Engineer: The surface our antibody Fv covers on this bacterial tRNA-binding protein is a patch of strands and neighboring loops, mixing charged and hydrophobic side chains.

The target sequence is: MEKIITFEEFTKVDLRVGTIIEVNDFPEARNPSYQMVIDFGSLGTRKSSAQITTLYAKEDLLHRQVVAVVNFPKKQIGKFMSECLVVGAVKDQDVCLLSPEILVKNGSPVV

The starting Fv is: VH: QVQLQESGPGLVAPSQSLSITCTVSGFSLDEYRVNWVRQPPGKGLEWLGMIQVFGNTAYNSALKSRLSISKDNSKSQVFLKMNSLHTDDTARYYCARLFTPEDDYWGQGTTVTVSS VL: DIVLTQSPASLSASVGETVTITCRASGNVKLLLAWYQQKQGKSPQLLVYYANLLADGVPSRFSGSGSGTQYSLKINSLQPDDFGSYYCQHIRPKYTFGGGTKLEIK

Folding the sequences together gives this model.
Amino acid sequence: MEKIITFEEFTKVDLRVGTIIEVNDFPEARNPSYQMVIDFGSLGTRKSSAQITTLYAKEDLLHRQVVAVVNFPKKQIGKFMSECLVVGAVKDQDVCLLSPEILVKNGSPVV
Amino acid sequence: QVQLQESGPGLVAPSQSLSITCTVSGFSLDEYRVNWVRQPPGKGLEWLGMIQVFGNTAYNSALKSRLSISKDNSKSQVFLKMNSLHTDDTARYYCARLFTPEDDYWGQGTTVTVSS
Amino acid sequence: DIVLTQSPASLSASVGETVTITCRASGNVKLLLAWYQQKQGKSPQLLVYYANLLADGVPSRFSGSGSGTQYSLKINSLQPDDFGSYYCQHIRPKYTFGGGTKLEIK
Repeated sequence: MEKIITFEEFTKVDLRVGTIIEVNDFPEARNPSYQMVIDFGSLGTRKSSAQITTLYAKEDLLHRQVVAVVNFPKKQIGKFMSECLVVGAVKDQDVCLLSPEILVKNGSPVV
Repeated sequence: QVQLQESGPGLVAPSQSLSITCTVSGFSLDEYRVNWVRQPPGKGLEWLGMIQVFGNTAYNSALKSRLSISKDNSKSQVFLKMNSLHTDDTARYYCARLFTPEDDYWGQGTTVTVSS
Repeated sequence: DIVLTQSPASLSASVGETVTITCRASGNVKLLLAWYQQKQGKSPQLLVYYANLLADGVPSRFSGSGSGTQYSLKINSLQPDDFGSYYCQHIRPKYTFGGGTKLEIK
């Protein structure tokens, strides 16, 4: 049975644009992953990790704008504290990142 | 309130080493990278290098062999070391939080004179 | 490393004029370009980032444009307070400043 949500429920997810300003390998992760620092402007920076090593080289990610959920609880992954969830489209076993088509101010809301 | 403050030696002899400390407040070195920039008297800005949130460094290729940048997150300090000084290294040295698009934060800079 | 070449190196203009400063990159910088203003004896201040977005508090008479290897900063209706030096800057993978343009007001 398909769950129907209200507009109020949708708006509880705080989606923002951020720019990836740092990308490193994440060797402590069980699956091949990157760890990142993402700049959300006046909201500050957030750390995140994602299993995106198949489709993206680190140089492709640096200074790329992404869409992320910023209001999840922080999640410990080994010694790394994840502070936002970078969202993407699932294609088989891969994740395709979502980006604004035109560069916008970091921290811009996504509705 | 974000602040960066440089502390350096003022006068240094040629062939010696330069050490400058950048003390930051209002943000964590766990959240933002820090850059070093210098400006010789009457001349333009020259990027020296940076230390990233995760501790990786990058340097101006022309100066890389003489530069070392490190940090101590617990002390909110970033360190610049430059070896084998020349008189051409006379400049005002800044630490800065750059390319944070809404706000850019610079220290006041500290003047270093390389002279006998 | 990317090399940024600014022109002109210096420029004199009157209050009320419109001026354009250019920045040419040795390779495609993909809009990852900023403009800074530096007044005598002061630290630099960010004016424009991502080639065309104004930093907070910057008057709308400043505008950035360009793509690829060619970028410009335009100052409409020049004010006395606009004199100083202007620098373009790129970050990828390292930071680079242009040589600067000194703007003098007649």

How should I read the results?

Analyst: The structures and binding outcomes here are all computed predictions, not experimental measurements. HC and LC mark the binder's heavy and light chains, each numbered sequentially, and residues without a prefix belong to the target. Each candidate is built on and compared with the incumbent, the best design so far.

Engineer: What does HC F54L + LC Y50R + LC I91T do?

Analyst: It is strongly disfavored by the calculation. In the incumbent, HC F54 of CDR-H2 lies against E22, N24, Q35, M36, V37, K47 and F80. LC Y50 hydrogen-bonds to T19 and touches L103, while LC I91 meets H63. The candidate cannot be placed reliably on the target, and no single edit can be blamed.

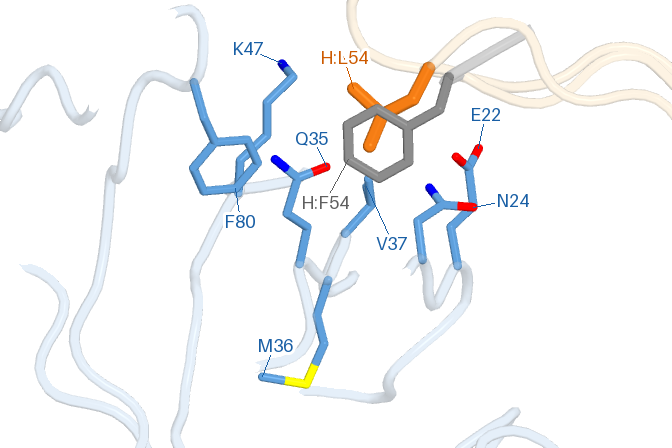
HC F54L is shown with target E22, Q35, V37 and F80, the old side chain in gray, the new in orange and target residues in blue. Only one of the repeated predictions is pictured each time, with dashes for its possible hydrogen bonds; a bond that most other predictions lack is treated as absent in the text.

Engineer: And HC Y32F, in CDR-H1?

Analyst: That is predicted to diminish binding sharply. HC Y32 rests against T45, and removing just its hydroxyl leaves no trustworthy model of the complex. The hydroxyl may suit this polar spot, but the contacts do not explain so large an effect.

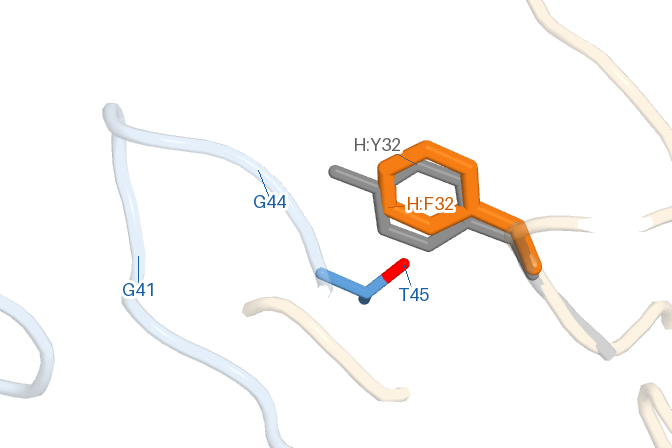
HC Y32F is shown with target G41, G44 and T45.

Engineer: How does HC F54K fare?

Analyst: The calculation disfavors it heavily, and its placement is uncertain. Lysine could in principle pair with E22, but it probably makes a poor neighbor for hydrophobic V37 and positively charged K47.

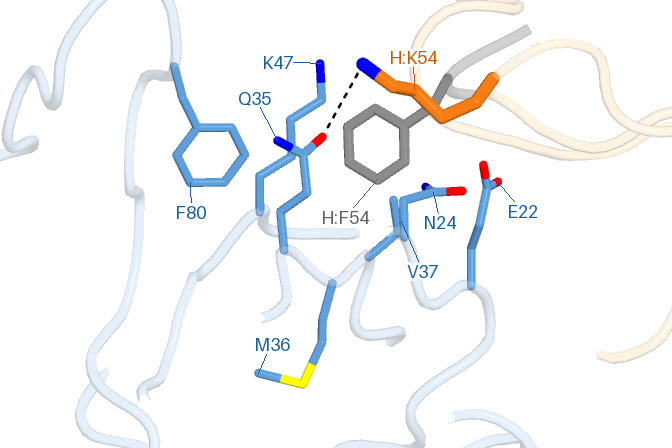
HC F54K is shown with target E22, V37, K47 and F80.

Engineer: What about HC E31D + HC F54L + LC L32M?

Analyst: Predicted binding is greatly diminished. In the incumbent, the HC E31 backbone hydrogen-bonds to T45 and LC L32 leans on H63. Each substitution is chemically mild, yet together they yield no dependable binding mode, and their effects cannot be separated.

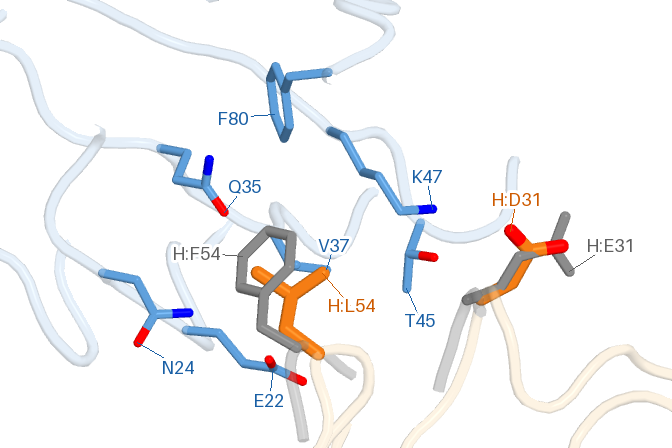
HC F54L and HC E31D are shown with target E22, V37, T45 and K47.

Engineer: Take HC Y32V + HC R33K + HC G55L.

Analyst: This is strongly disfavored by the calculation. It removes the ring beside T45, replaces the arginine that hydrogen-bonds to the I21 backbone, and adds bulk where HC G55 only grazes E22. The new contacts are too uncertain to read, though losing HC Y32 is a plausible contributor given HC Y32F.

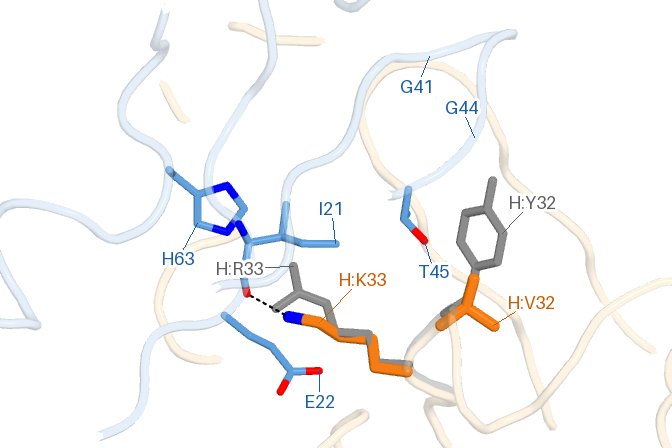
HC R33K and HC Y32V are shown with target I21, E22 and T45.

Engineer: What happens with HC T100M?

Analyst: It is predicted to boost binding and becomes the incumbent. HC T100, in CDR-H3, has no lasting contact with the target, whereas methionine reaches D39. The longer, flexible side chain probably covers surface that threonine leaves open.

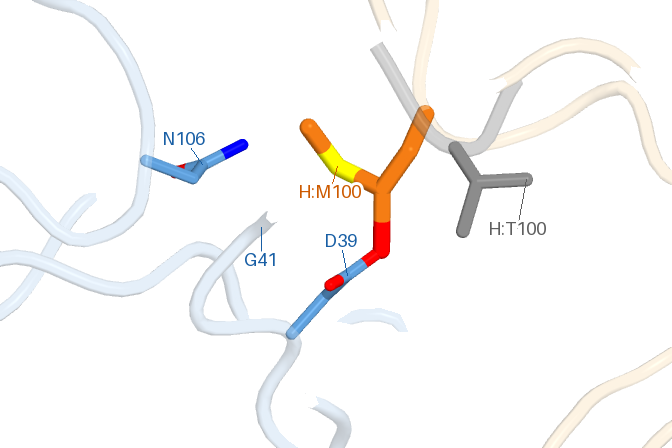
HC T100M is shown with target D39, G41 and N106.

Engineer: And HC F54L + LC Y49T?

Analyst: The calculation disfavors the pair by a wide margin, giving no reliable placement. LC Y49 is a framework residue that only brushes K105. It could be supporting nearby loops, but its role is confounded with the loss of the HC F54 ring.

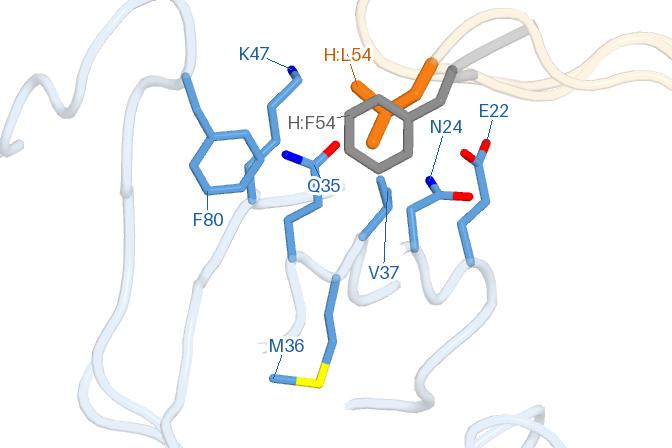
HC F54L is shown with target Q35, M36, V37 and F80.

Engineer: What does HC N56D do?

Analyst: It is predicted to diminish binding. HC N56 hydrogen-bonds to N24, while aspartate hardly reaches it. Aspartate lacks the amide's hydrogen-bond donor and puts negative charge near E22, either of which could hurt. New contacts from HC V53 to E22 and HC F99 to T45 apparently do not compensate.

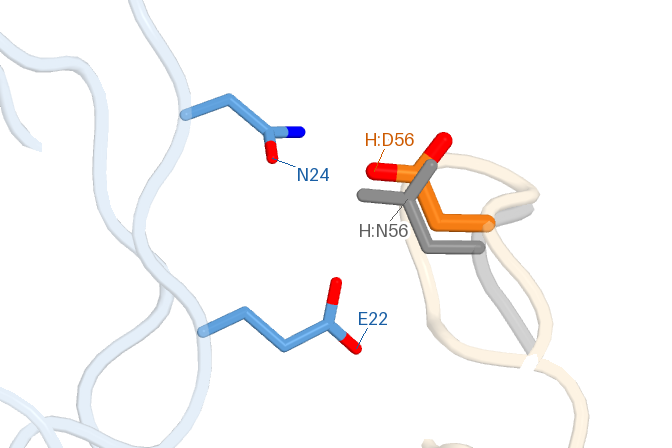
HC N56D is shown with target E22 and N24.

Engineer: How about HC Q52H + LC R92F?

Analyst: That is heavily disfavored by the calculation. In the incumbent, HC Q52 lies against E22, while LC R92 of CDR-L3 touches H63 and hydrogen-bonds to the backbones of E59 and L62. Both flexible side chains become rings, which might fit poorly, but the model is too uncertain to locate the problem.

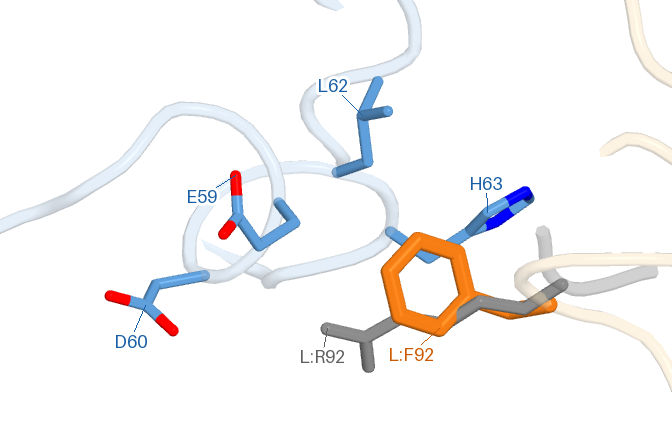
LC R92F is shown with target E59, D60, L62 and H63.

Engineer: What about HC F54L alone?

Analyst: It is predicted to diminish binding greatly, with no credible placement. In this incumbent, leucine cannot stand in for phenylalanine, perhaps because the surrounding interface relies on the ring's broad coverage. This edit may therefore account for much of the loss in the earlier combinations containing it.

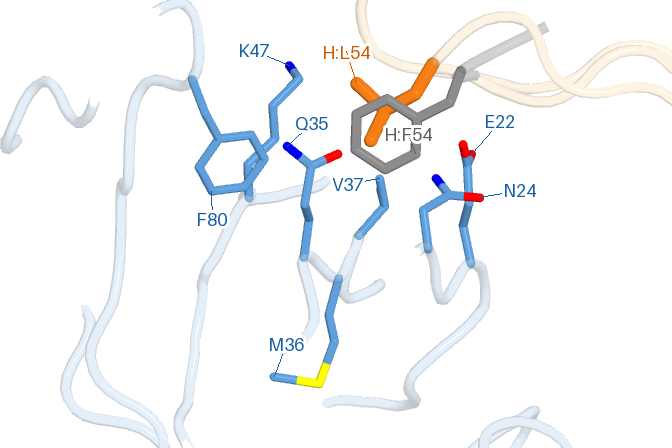
HC F54L is shown with target E22, N24, V37, K47 and F80.

Engineer: And LC D56E, in CDR-L2?

Analyst: The calculation disfavors it. Aspartate and glutamate both form a salt bridge with K105, so the contacts offer no explanation. The longer side chain may simply cost more to hold in place.

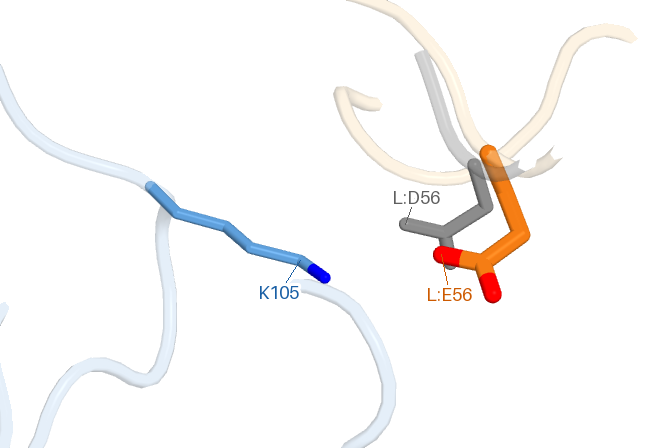
LC D56E is shown with target K105.

Engineer: How does HC G55L + HC N56G + HC F99M do?

Analyst: Binding is predicted to diminish steeply, and the complex is no longer modelled convincingly. The edits move a glycine within CDR-H2, remove the amide that bonds to N24, and replace the HC F99 ring lying against T19, I21 and H63. Altered loop shape and lost contacts are both possible causes.

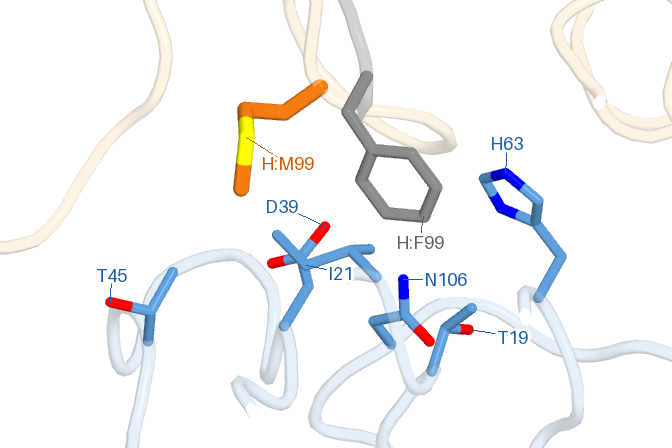
HC F99M is shown with target T19, I21 and H63.

Engineer: What comes of HC Q52K + HC P101S?

Analyst: The pair is favored by the calculation and becomes the incumbent. HC K52 keeps the contact with E22 and brings a complementary charge, though no salt bridge appears. HC P101 has no stable contact in the previous incumbent, whereas serine touches G41 and hydrogen-bonds to D39 through its backbone, plausibly using the NH that proline lacks.

HC V53 also gains contact with E22, while HC F54 loses N24 and LC I91 loses a backbone hydrogen bond to H63. Neither edit can take sole credit.

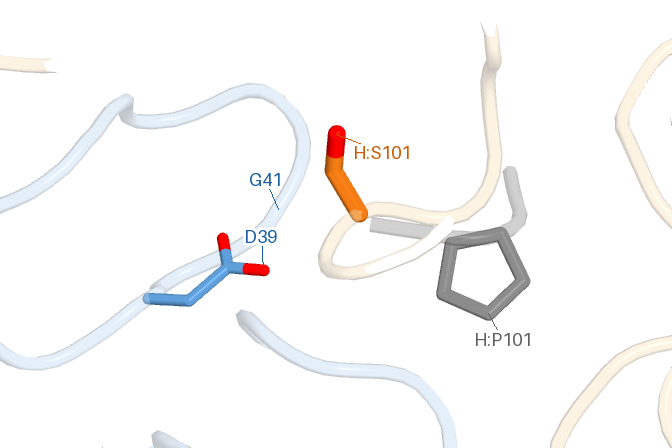
HC P101S is shown with target D39 and G41, the old binder overlaid on the new pose.

Engineer: And HC M100P + HC S101G + LC I91V?

Analyst: Predicted binding is about unchanged, so the incumbent stays. HC M100 by now touches I21, D39 and H63, with a backbone hydrogen bond to N106, and proline keeps only H63. Glycine at HC 101 gives up the bond to D39, and HC F54 loses M36. LC V91 still touches H63 and adds a backbone hydrogen bond to it, which may offset some losses, but the contacts do not fully explain the tie.

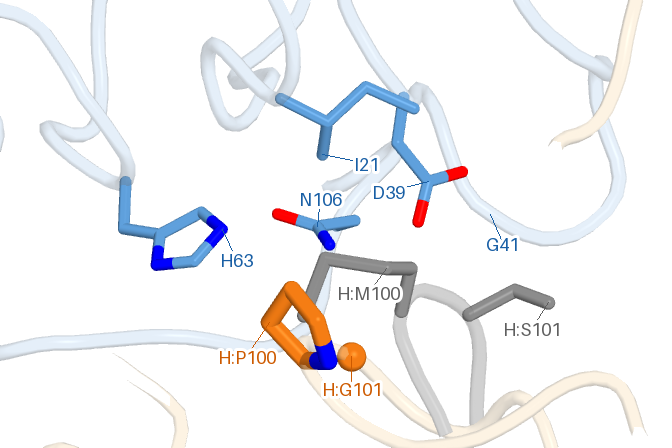
HC M100P and HC S101G are shown with target I21, D39, H63 and N106.

Engineer: What about HC E31S + LC L53F + LC R92G?

Analyst: It is predicted to boost binding, and all three edits carry forward. LC L53 touches only V104, whereas phenylalanine spreads across L103, V104 and K105, a stretch whose aliphatic surface should suit a ring. HC S31 preserves the backbone hydrogen bond to T45, which needs no acidic side chain.

LC G92 gives up arginine's bond to the E59 backbone and only skims H63. The salt bridge from LC D56 to K105 and the close fit of LC I91 against H63 also go. The broader ring contact is a plausible source of the gain, but is not tested alone.

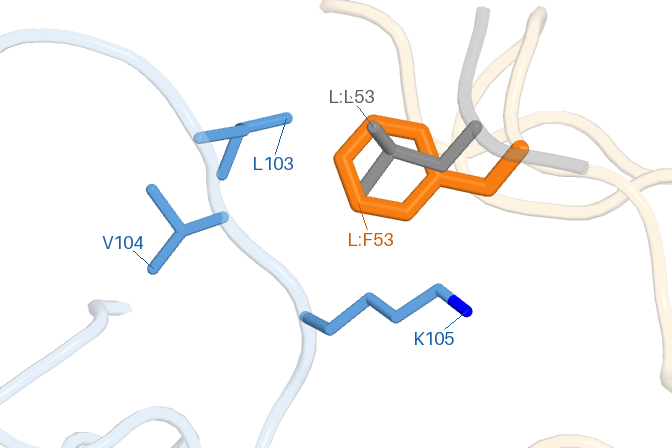
LC L53F is shown with target L103, V104 and K105.

Engineer: And HC R33H + HC F54L?

Analyst: The calculation favors it, making it the incumbent. Histidine keeps arginine's contact with I21 and the hydrogen bond to its backbone, and also meets E22. HC L54 retains the backbone bond to E22 and lies against E22, Q35, V37 and K47, though it loses M36 and F80. LC I91 regains its backbone bond to H63, while HC V53 loses its side contact with E22 and HC M100 leaves D39.

Since HC F54L alone is strongly disfavored earlier, its effect seems to depend on context. Either HC H33 or the edits accepted in between could be accommodating it.

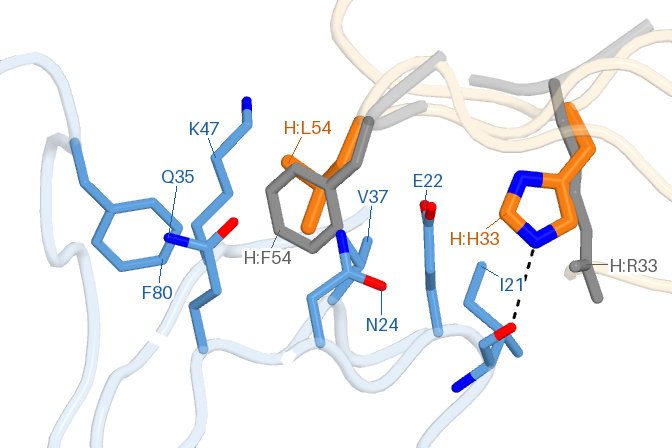
HC F54L and HC R33H are shown with target I21, E22, Q35, V37 and K47.

Engineer: Which design is best overall?

Analyst: This last incumbent, which is predicted to bind far better than the start and has a confidently modelled interface. It carries HC E31S + HC R33H + HC Q52K + HC F54L + HC T100M + HC P101S + LC L53F + LC R92G.

Its sequence is: VH: QVQLQESGPGLVAPSQSLSITCTVSGFSLDSYHVNWVRQPPGKGLEWLGMIKVLGNTAYNSALKSRLSISKDNSKSQVFLKMNSLHTDDTARYYCARLFMSEDDYWGQGTTVTVSS VL: DIVLTQSPASLSASVGETVTITCRASGNVKLLLAWYQQKQGKSPQLLVYYANFLADGVPSRFSGSGSGTQYSLKINSLQPDDFGSYYCQHIGPKYTFGGGTKLEIK

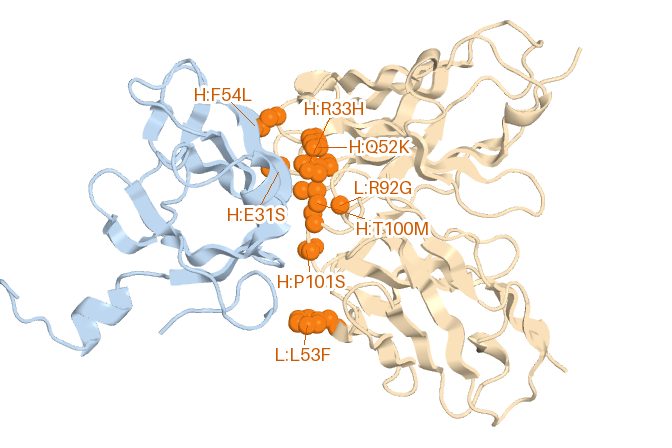
The final complex is shown with the target in pale blue, the binder in pale orange and side chains that differ from the start as orange spheres.

Engineer: So what does this target want from a binder?

Analyst: The predictions favor heavy-chain loops that hydrogen-bond along the strands, with the backbones of HC 30, 31, 53, 54 and 101 engaging K47, T45, E22 and D39. Around those bonds, they favor tyrosine at HC 32 against T45, a hydrogen-bonding side chain at HC 33 for the I21 backbone, and a neutral amide at HC 56 for N24. HC 54 suits a hydrophobe over V37, with leucine succeeding only in the final setting.

Methionine at HC 100 improves on threonine, and lysine at HC 52 with serine at HC 101 is favored as a pair. In the light chain, the best design sets aromatic rings at LC 50 and 53 against the L103 loop, and aliphatic side chains at LC 32 and 91 against H63.

The predictions argue against lysine at HC 54, aspartate at HC 56, glutamate at LC 56 and removing the HC Y32 hydroxyl. Both combinations containing HC G55L also fare badly, so keeping that glycine is the cautious choice.